# Nanobody replacements against a NifU N-terminal domain protein

The target is the NIF system FeS cluster assembly NifU N-terminal domain-containing protein from Gammaproteobacteria.

Target sequence: MKLLKNKQHDLYNTTVMDLFYRSRYCENNNKLKGVSIECKKSDVATGSILKLICKTENNKISSARYQVYGCPYLMASAEWLCETVQGKSASQLKKLKIMDLMKILSIPTERKSIILILEDVVDGIRLQL

Starting nanobody, numbered sequentially along the chain: QVQLQESGGGLVQPGGSLRLSCAASGDVFFILRAGWYRQAPGHQRELVAVKGIVGSGVYTESVKGRFTISRDNARKMVYLQMNSLKPEDTAVYYCNAKVIVGSGPYAKIYEYWGQGTQVTVSS

This is the structural model for those sequences.
């Protein structure tokens, strides 16, 4: 079987990546087939930033990547989001239960704003589908 | 730093079962993605199974229905339950994980490999 996850990365060489800690850089633009759309949201109170970058095919998300700056809960949330949105249409994105992430990642109540950032980013992507 | 340590390999008869474990030690906040790879002599390392935060995992075709990847987030453990083992499953099995290191504002994401554990299925 070929590797089904191919570019969900980008920390293949931890030594090279140690210098730039919280954001995944796409070392190269993967100008693959499909339309590329993106949405970036931030929260000034926490200094948090989340950017979701998606390729689309047939009005569905064919791949997703992220850039993130913030606490480890936001980092894990961004990874979860990329896993979750793949293959989804706009209507399916609207139905996502992003609040469930609080339990999945044991996000403490005082960091509930992470859910709001994710909801905003997903809405931004959904409206571009 | 973070280390991945595999255990549970060994010698087993065809049709037998083994459970591999991978312990992530060090300043591990969360395992984002984990997988098992294997390498037999004279072959390239190949993916066996990979699992993200949710979902049932993705498996190479030759192990579907026989192998199950699972994880325990609280204990920072990754498992591979291997049932109905065949001689062609003989290989060194490696744990691989994408991990959030640290819990503070300078937490980082790294990828690690374990040293491997030998699985031998003798006819």
């Amino acid at each position: 079987m070929k590797l089904l996850k191919n570019k969900q990365h980008d920390l293949y060489n931890t030594t090279v990546m140690d210098l730039f800690y919280r954001s995944r850089y796409c070392e190269n633009n993967n100008k693959l087939k499909g339309v590329s759309i993106e949405c970036k949201k931030s929260d000034v109170a926490t200094g948090s930033i989340l950017k979701l970058i998606c390729k689309t095919e047939n009005n569905k998300i064919s791949s997703a990547r992220y850039q993130v700056y913030g606490c480890p809960y936001l980092m894990a949330s961004a990874e979860w989001l990329c896993e979750t949105v793949q293959g989804k249409s706009a209507s399916q994105l609207k139905k996502l239960k992003i609040m469930d992430l609080m339990k999945i990642l044991s996000i403490p109540t005082e960091r509930k704003s992470i859910i709001l950032i994710l909801e905003d980013v997903v809405d931004g992507i959904r409206l571009q589908l | 730093q973070v280390q991945l340590q595999e255990s549970g390999g060994g010698l087993v008869q065809p049709g037998g079962s083994l459970r591999l474990s991978c312990a992530a030690s060090g300043d591990v906040f969360f395992i984002l993605r984990a997988g098992w790879y294997r390498q037999a002599p004279g072959h390239q390392r190949e993916l066996v199974a990979v699992k993200g935060i949710v979902g049932s995992g993705v498996y190479t075709e030759s192990v579907k229905g026989r192998f199950t990847i699972s994880r325990d987030n609280a204990r920072k453990m990754v498992y591979l339950q291997m049932n109905s083992l065949k001689p062609e499953d003989t290989a060194v099995y490696y744990c691989n994980a994408k991990v959030i290191v640290g819990s503070g504002p300078y937490a980082k994401i790294y990828e690690y490999w374990g040293q491997g554990t030998q699985v031998t299925v003798s006819s």

All structures and changes in binding here come from computation, not experiment.

## Mutant 1

Problem: Is any binding penalty predicted from V54->Y in the binder's CDR2?

Solution: Yes, a large one. V54 rests against the target's helical W80, and its backbone hydrogen-bonds to the target's E83. With tyrosine, the binder cannot be placed reliably, perhaps because the ring is too bulky here. V54 stays.

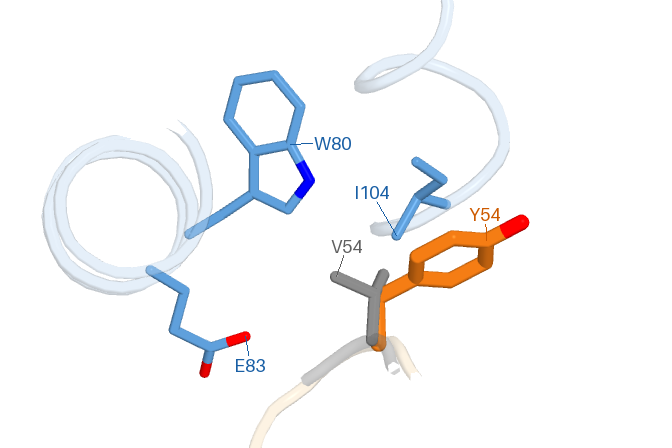
V54->Y laid onto the earlier pose near target W80, E83 and I104, with the old side chain gray, the new one orange and target residues blue. These views use one predicted model apiece and draw its polar contacts as dashes; the text goes by what most predictions agree on, which may be fewer bonds.

## Mutant 2

Problem: Were the binder to carry K98->S and A107->W in CDR3, how would it fare against the starting design?

Solution: It is predicted to bind worse. Serine gives up K98's salt bridge to the target's E79. Tryptophan keeps alanine's contact with target P72 and adds M75, but the binder shifts and its I100 leaves target A76. Either the lost charge pair or the added bulk could be responsible, and neither replacement is kept.

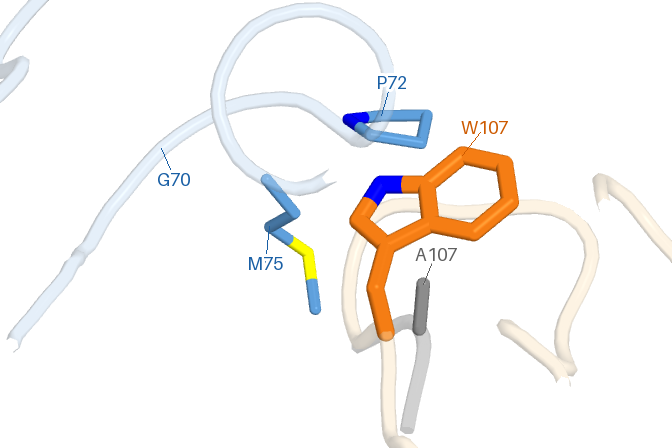
A107->W near target G70, P72 and M75, with the old binder laid onto the new pose.

## Mutant 3

Problem: Would the I109->S mutant, altered in CDR3, bind better or worse than the starting design?

Solution: Better, by prediction. I109 lies against the target's M75, which serine only grazes. In the shifted pose, binder P105 makes a backbone hydrogen bond with target C71, binder Y106 meets target Y69, and binder F30 gains target A76. The smaller side chain may let the loop settle more favorably. This becomes the best design so far.

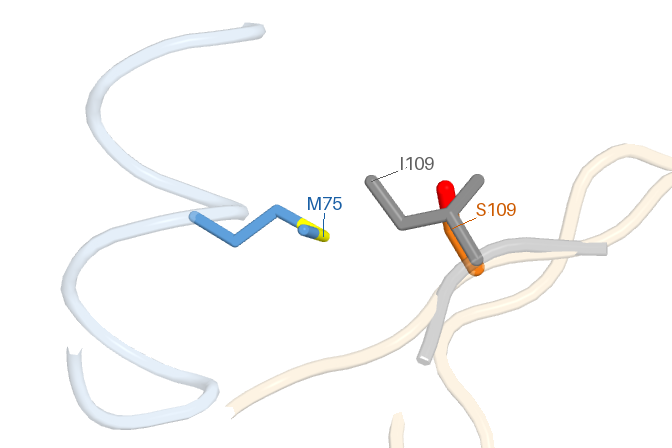
I109->S beside target M75, with the old binder laid onto the new pose.

## Mutant 4

Problem: True or false: compared with the best design so far, F29->V in CDR1 with K108->D in CDR3 changes predicted binding very little.

Solution: False; it deteriorates sharply. The binder's F29 covers the target's P72 and Y73, while K108 only brushes target M75. The mutant has no dependable pose. Losing the aromatic ring is a plausible cause, though the charge reversal may contribute. Both replacements are dropped.

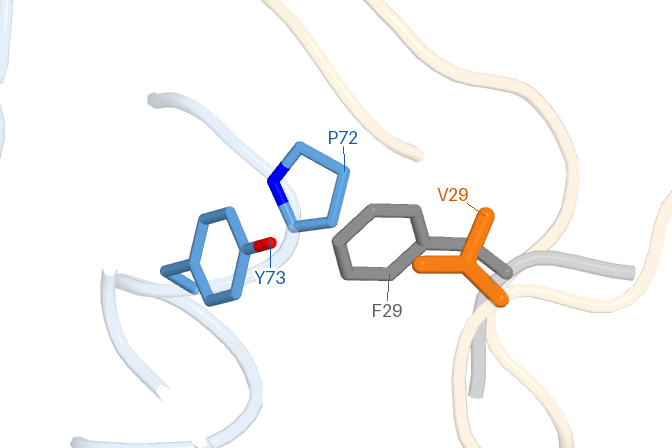
F29->V near target P72 and Y73.

## Mutant 5

Problem: Is any binding penalty predicted from K98->R and E111->K in CDR3?

Solution: None; the pair brings a bonus. Binder K98 by now only skims the target's C26 and E79, and after a shift in pose, arginine skims target L11 and Y12 instead. Neither E111 nor K111 holds a consistent contact. These contacts do not explain the gain, although added positive charge might suit the target's acidic residues. Both replacements join the best design so far.

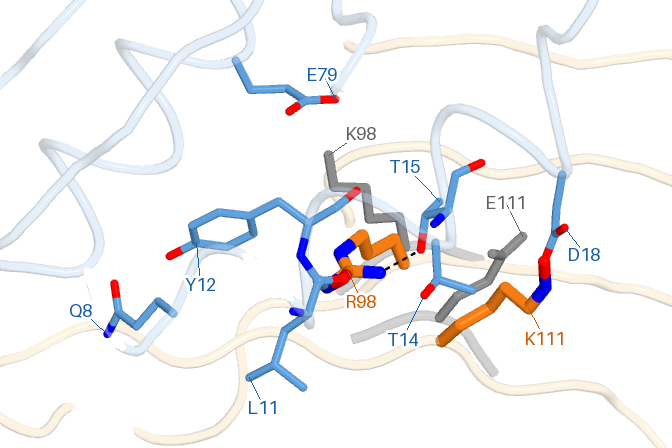
K98->R and E111->K, with target residues including L11, Y12, D18 and E79.

## Mutant 6

Problem: Were the binder to carry F29->Y in CDR1 and S103->T in CDR3, how would it fare against the best design so far?

Solution: Much worse, the prediction says. Tyrosine retains the contacts with target P72 and Y73 and even hydrogen-bonds to Y73. Threonine loses serine's faint touch on target P72, and the pose moves. The contacts leave so large a drop unexplained, and an extra hydrogen bond evidently guarantees nothing. Neither replacement is kept.

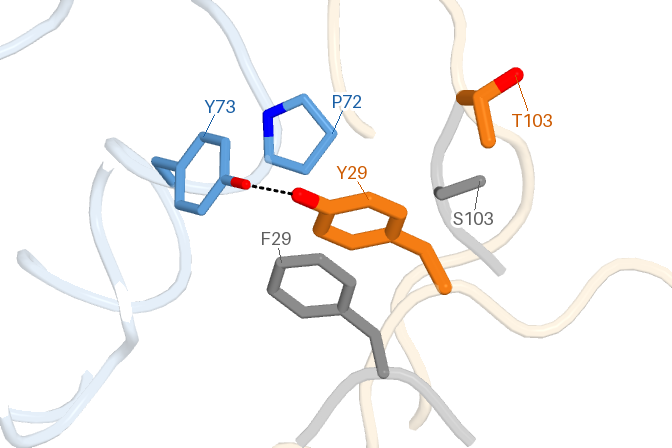
F29->Y and S103->T near target P72 and Y73.

## Mutant 7

Problem: Would the V54->F mutant bind better or worse than the best design so far?

Solution: Far worse, as modelled. Phenylalanine preserves valine's backbone hydrogen bond to target E83, but trades packing against E83 for the target's W80 and I104 as the binder shifts. Together with tyrosine's result, this suggests that an aromatic ring here unseats CDR2, even when it finds hydrophobic partners. V54 stays.

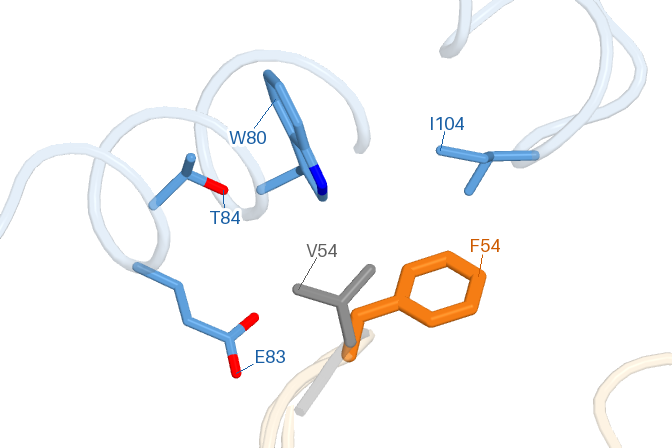
V54->F among target W80, E83, T84 and I104.

## Mutant 8

Problem: True or false: compared with the best design so far, F29->H in CDR1 with G52->T in CDR2 changes predicted binding very little.

Solution: False; it falls steeply, and no trustworthy pose emerges. Histidine is smaller and more polar than the phenylalanine covering target P72 and Y73. Binder G52 lies just within reach of target E83, where threonine might crowd the loop. Either could do the damage, and both are discarded.

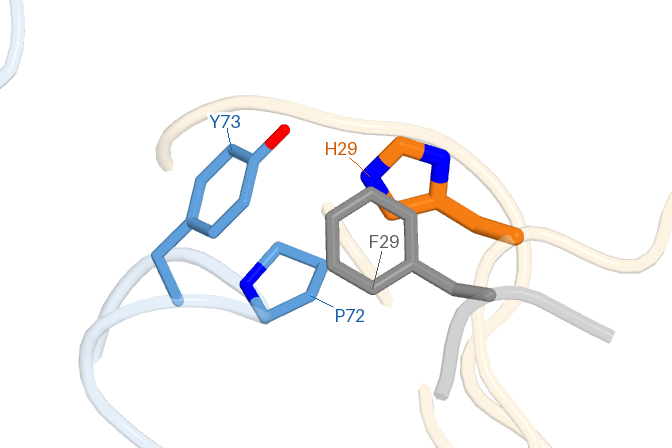
F29->H near target P72 and Y73.

## Mutant 9

Problem: Is any binding penalty predicted from Y106->T and A107->F in CDR3?

Solution: Yes, a heavy one. Threonine loses Y106's contacts with the target's Y69 and G70. Phenylalanine keeps target P72 but loses A107's contact with M75 and its backbone hydrogen bond to G70. The bond between binder P105 and target C71 also goes. A small residue at 107 may let the backbones meet, though neither replacement is tested alone. Neither is kept.

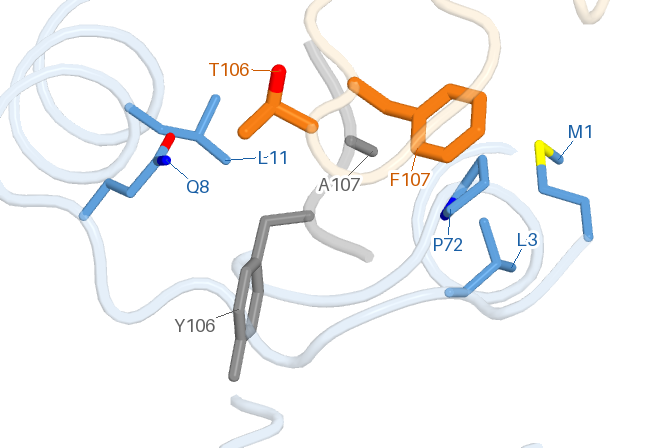
Y106->T and A107->F, with target L3, Q8, L11 and P72 and the old binder laid onto the new pose.

## Mutant 10

Problem: Were the binder to carry G55->R in CDR2 and Y106->P in CDR3, how would it fare against the best design so far?

Solution: It is expected to bind better. G55 has no lasting contact, whereas arginine leans against the target's E83 and hydrogen-bonds with it, using backbone atoms of both residues. Proline keeps target Y69 but releases G70, and the bond from binder P105 to target C71 disappears. A firmer hold on E83 or a stiffer CDR3 may outweigh those losses. The pair is carried forward.

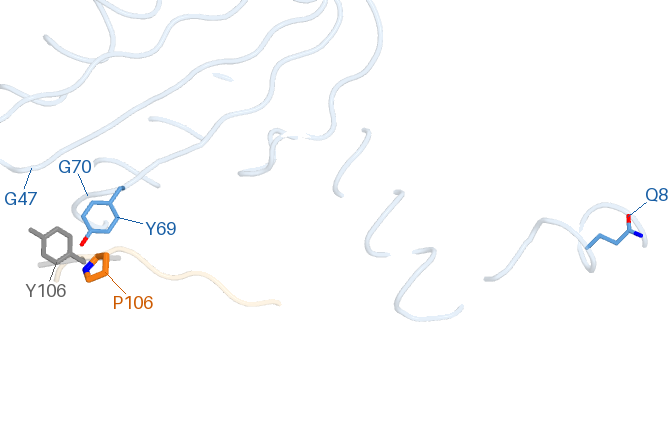
Y106->P with target Q8, G47, Y69 and G70.

## Mutant 11

Problem: Would the V50->D mutant, altered in CDR2, bind better or worse than the best design so far?

Solution: Neither; predicted binding is about the same. Aspartate abandons valine's contact with the target's helical Y21, and the shifted pose loses the salt bridge between binder R33 and target E79. The contacts do not show why this costs nothing apparent. V50 stays.

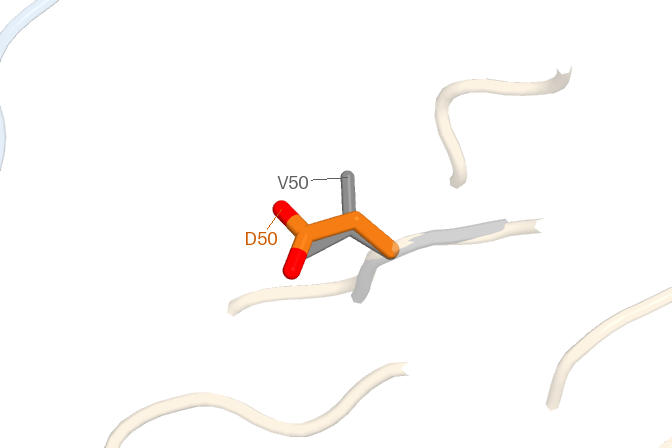
V50->D with the old binder laid onto the new pose and no target residue close enough to draw.

## Mutant 12

Problem: True or false: compared with the best design so far, L32->W in CDR1 with S109->G in CDR3 changes predicted binding very little.

Solution: False; it weakens greatly, leaving the binder's placement uncertain. L32 nestles against the target's M75, A76 and E79, a helical surface that tryptophan may overfill. S109 hardly reaches target M75, but glycine could loosen CDR3. Both replacements are dropped.

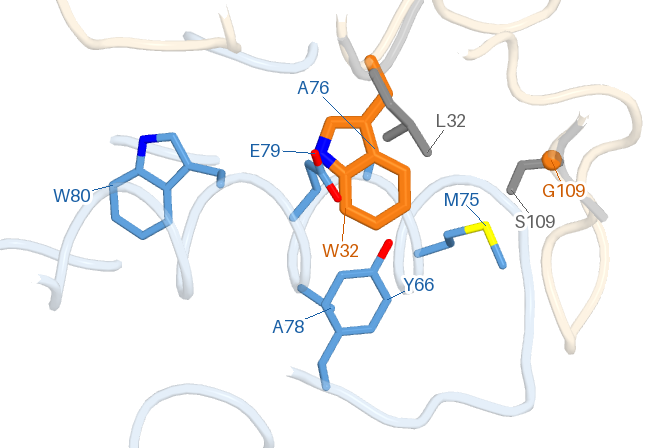
L32->W and S109->G laid onto the earlier pose, near target M75, A76, E79 and W80.

## Mutant 13

Problem: Is any binding penalty predicted from G35->A in CDR1?

Solution: None, and no bonus either. The backbone of G35 hydrogen-bonds to the target's Y21, while alanine makes no regular contact in the shifted pose. As with V50, a link to Y21 appears dispensable. G35 stays.

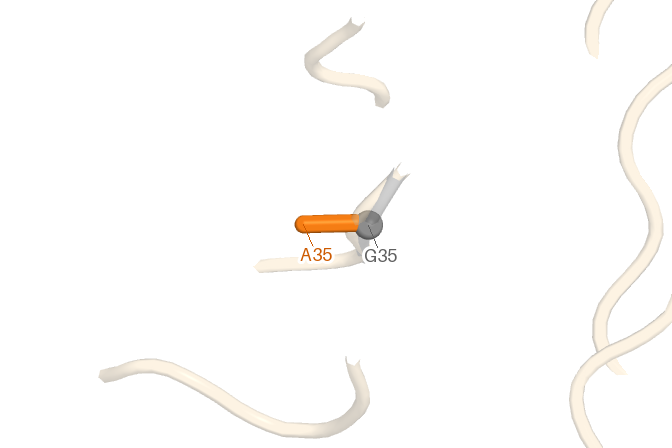
G35->A with the old binder laid onto the new pose and no target residue near enough to show.

## Mutant 14

Problem: Were the binder to carry F29->V alone, how would it fare against the best design so far?

Solution: Far worse, by prediction. Valine still touches target P72 but no longer reaches Y73. The binder shifts and its F30 moves onto both residues, without making up the loss. This isolates position 29 and suggests that its broad nonpolar ring matters. F29 stays.

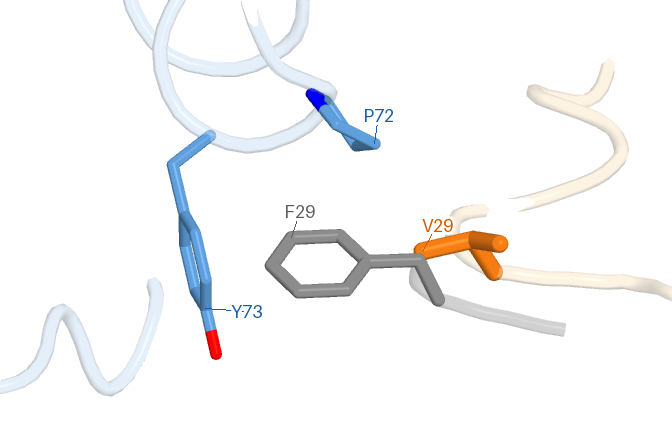
F29->V beside target P72 and Y73.

## Mutant 15

Problem: Would the mutant with L32->F and G35->R in CDR1 bind better or worse than the best design so far?

Solution: Worse, as computed. Phenylalanine keeps only target E79, losing leucine's M75 and A76. Arginine loses glycine's bond to target Y21, while binder V54 picks up target I104. Since alanine sheds that bond harmlessly, a poor fit at 32 or arginine's bulk and charge seem likelier causes. Neither replacement is kept.

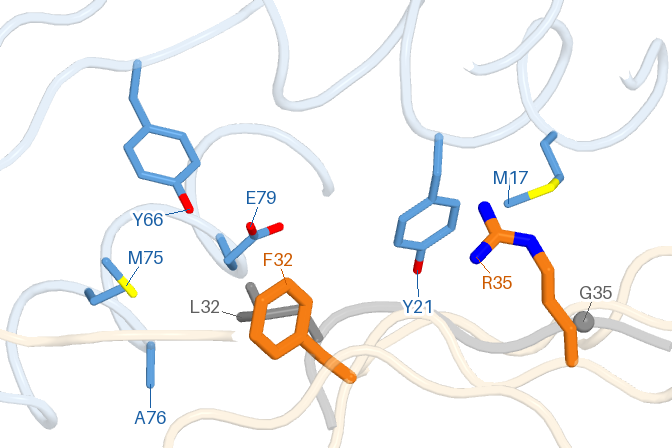
L32->F and G35->R, with target residues including Y21, M75, A76 and E79.

## Mutant 16

Problem: True or false: compared with the best design so far, F30->Y in CDR1 with V54->P in CDR2 changes predicted binding very little.

Solution: False; it drops severely, and no pose is convincing. F30 sits against the target's nonpolar A76 and L105, where a hydroxyl may be unwelcome. V54 contacts target W80 and bonds through its backbone to E83, a bond that proline, lacking an amide hydrogen, could disrupt. The effects cannot be separated, and both replacements are discarded.

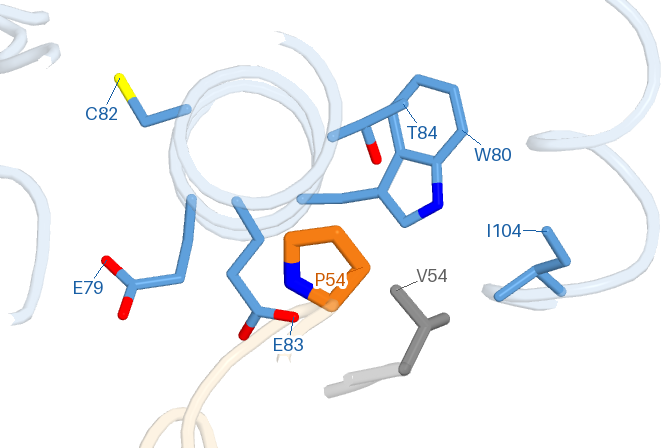
V54->P laid onto the earlier pose, near target W80, E83 and I104.

## The final design and the target's preferences

The best design overall is mutant 10, which carries G55->R, K98->R, Y106->P, I109->S and E111->K. It is predicted to bind far better than the starting nanobody, with a confidently modelled interface.

Final sequence: QVQLQESGGGLVQPGGSLRLSCAASGDVFFILRAGWYRQAPGHQRELVAVKGIVRSGVYTESVKGRFTISRDNARKMVYLQMNSLKPEDTAVYYCNARVIVGSGPPAKSYKYWGQGTQVTVSS

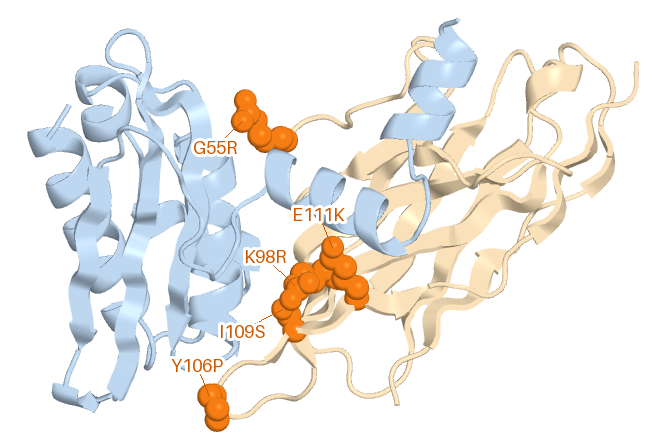
The whole final complex, with the target pale blue, the binder pale orange and side chains that differ from the start as orange spheres.

The predictions favor nonpolar side chains fitted along the target's helix from P72 to E83. Binder F29 covers P72 and Y73, F30 meets A76 and L105, L32 and I100 share M75 and A76, and I53 and V54 lie against W80. Phenylalanine at 29 and valine at 54 have the most direct support.

Around this core, the final model pairs basic binder residues with target acids: R33 with E27 and E79, R55 with E83, and K111 with D18. In CDR3, the predictions favor small residues, with serine at 109 and alanine at 107, whose backbone bonds to target G70. Binder positions 35 and 50, facing target Y21, appear more tolerant.

The predictions argue against shrinking F29 to valine or placing an aromatic ring at 54. Large aromatics at 32 or 107 and polar rings at 29 or 30 also look unfavorable, though each is tested only alongside another replacement.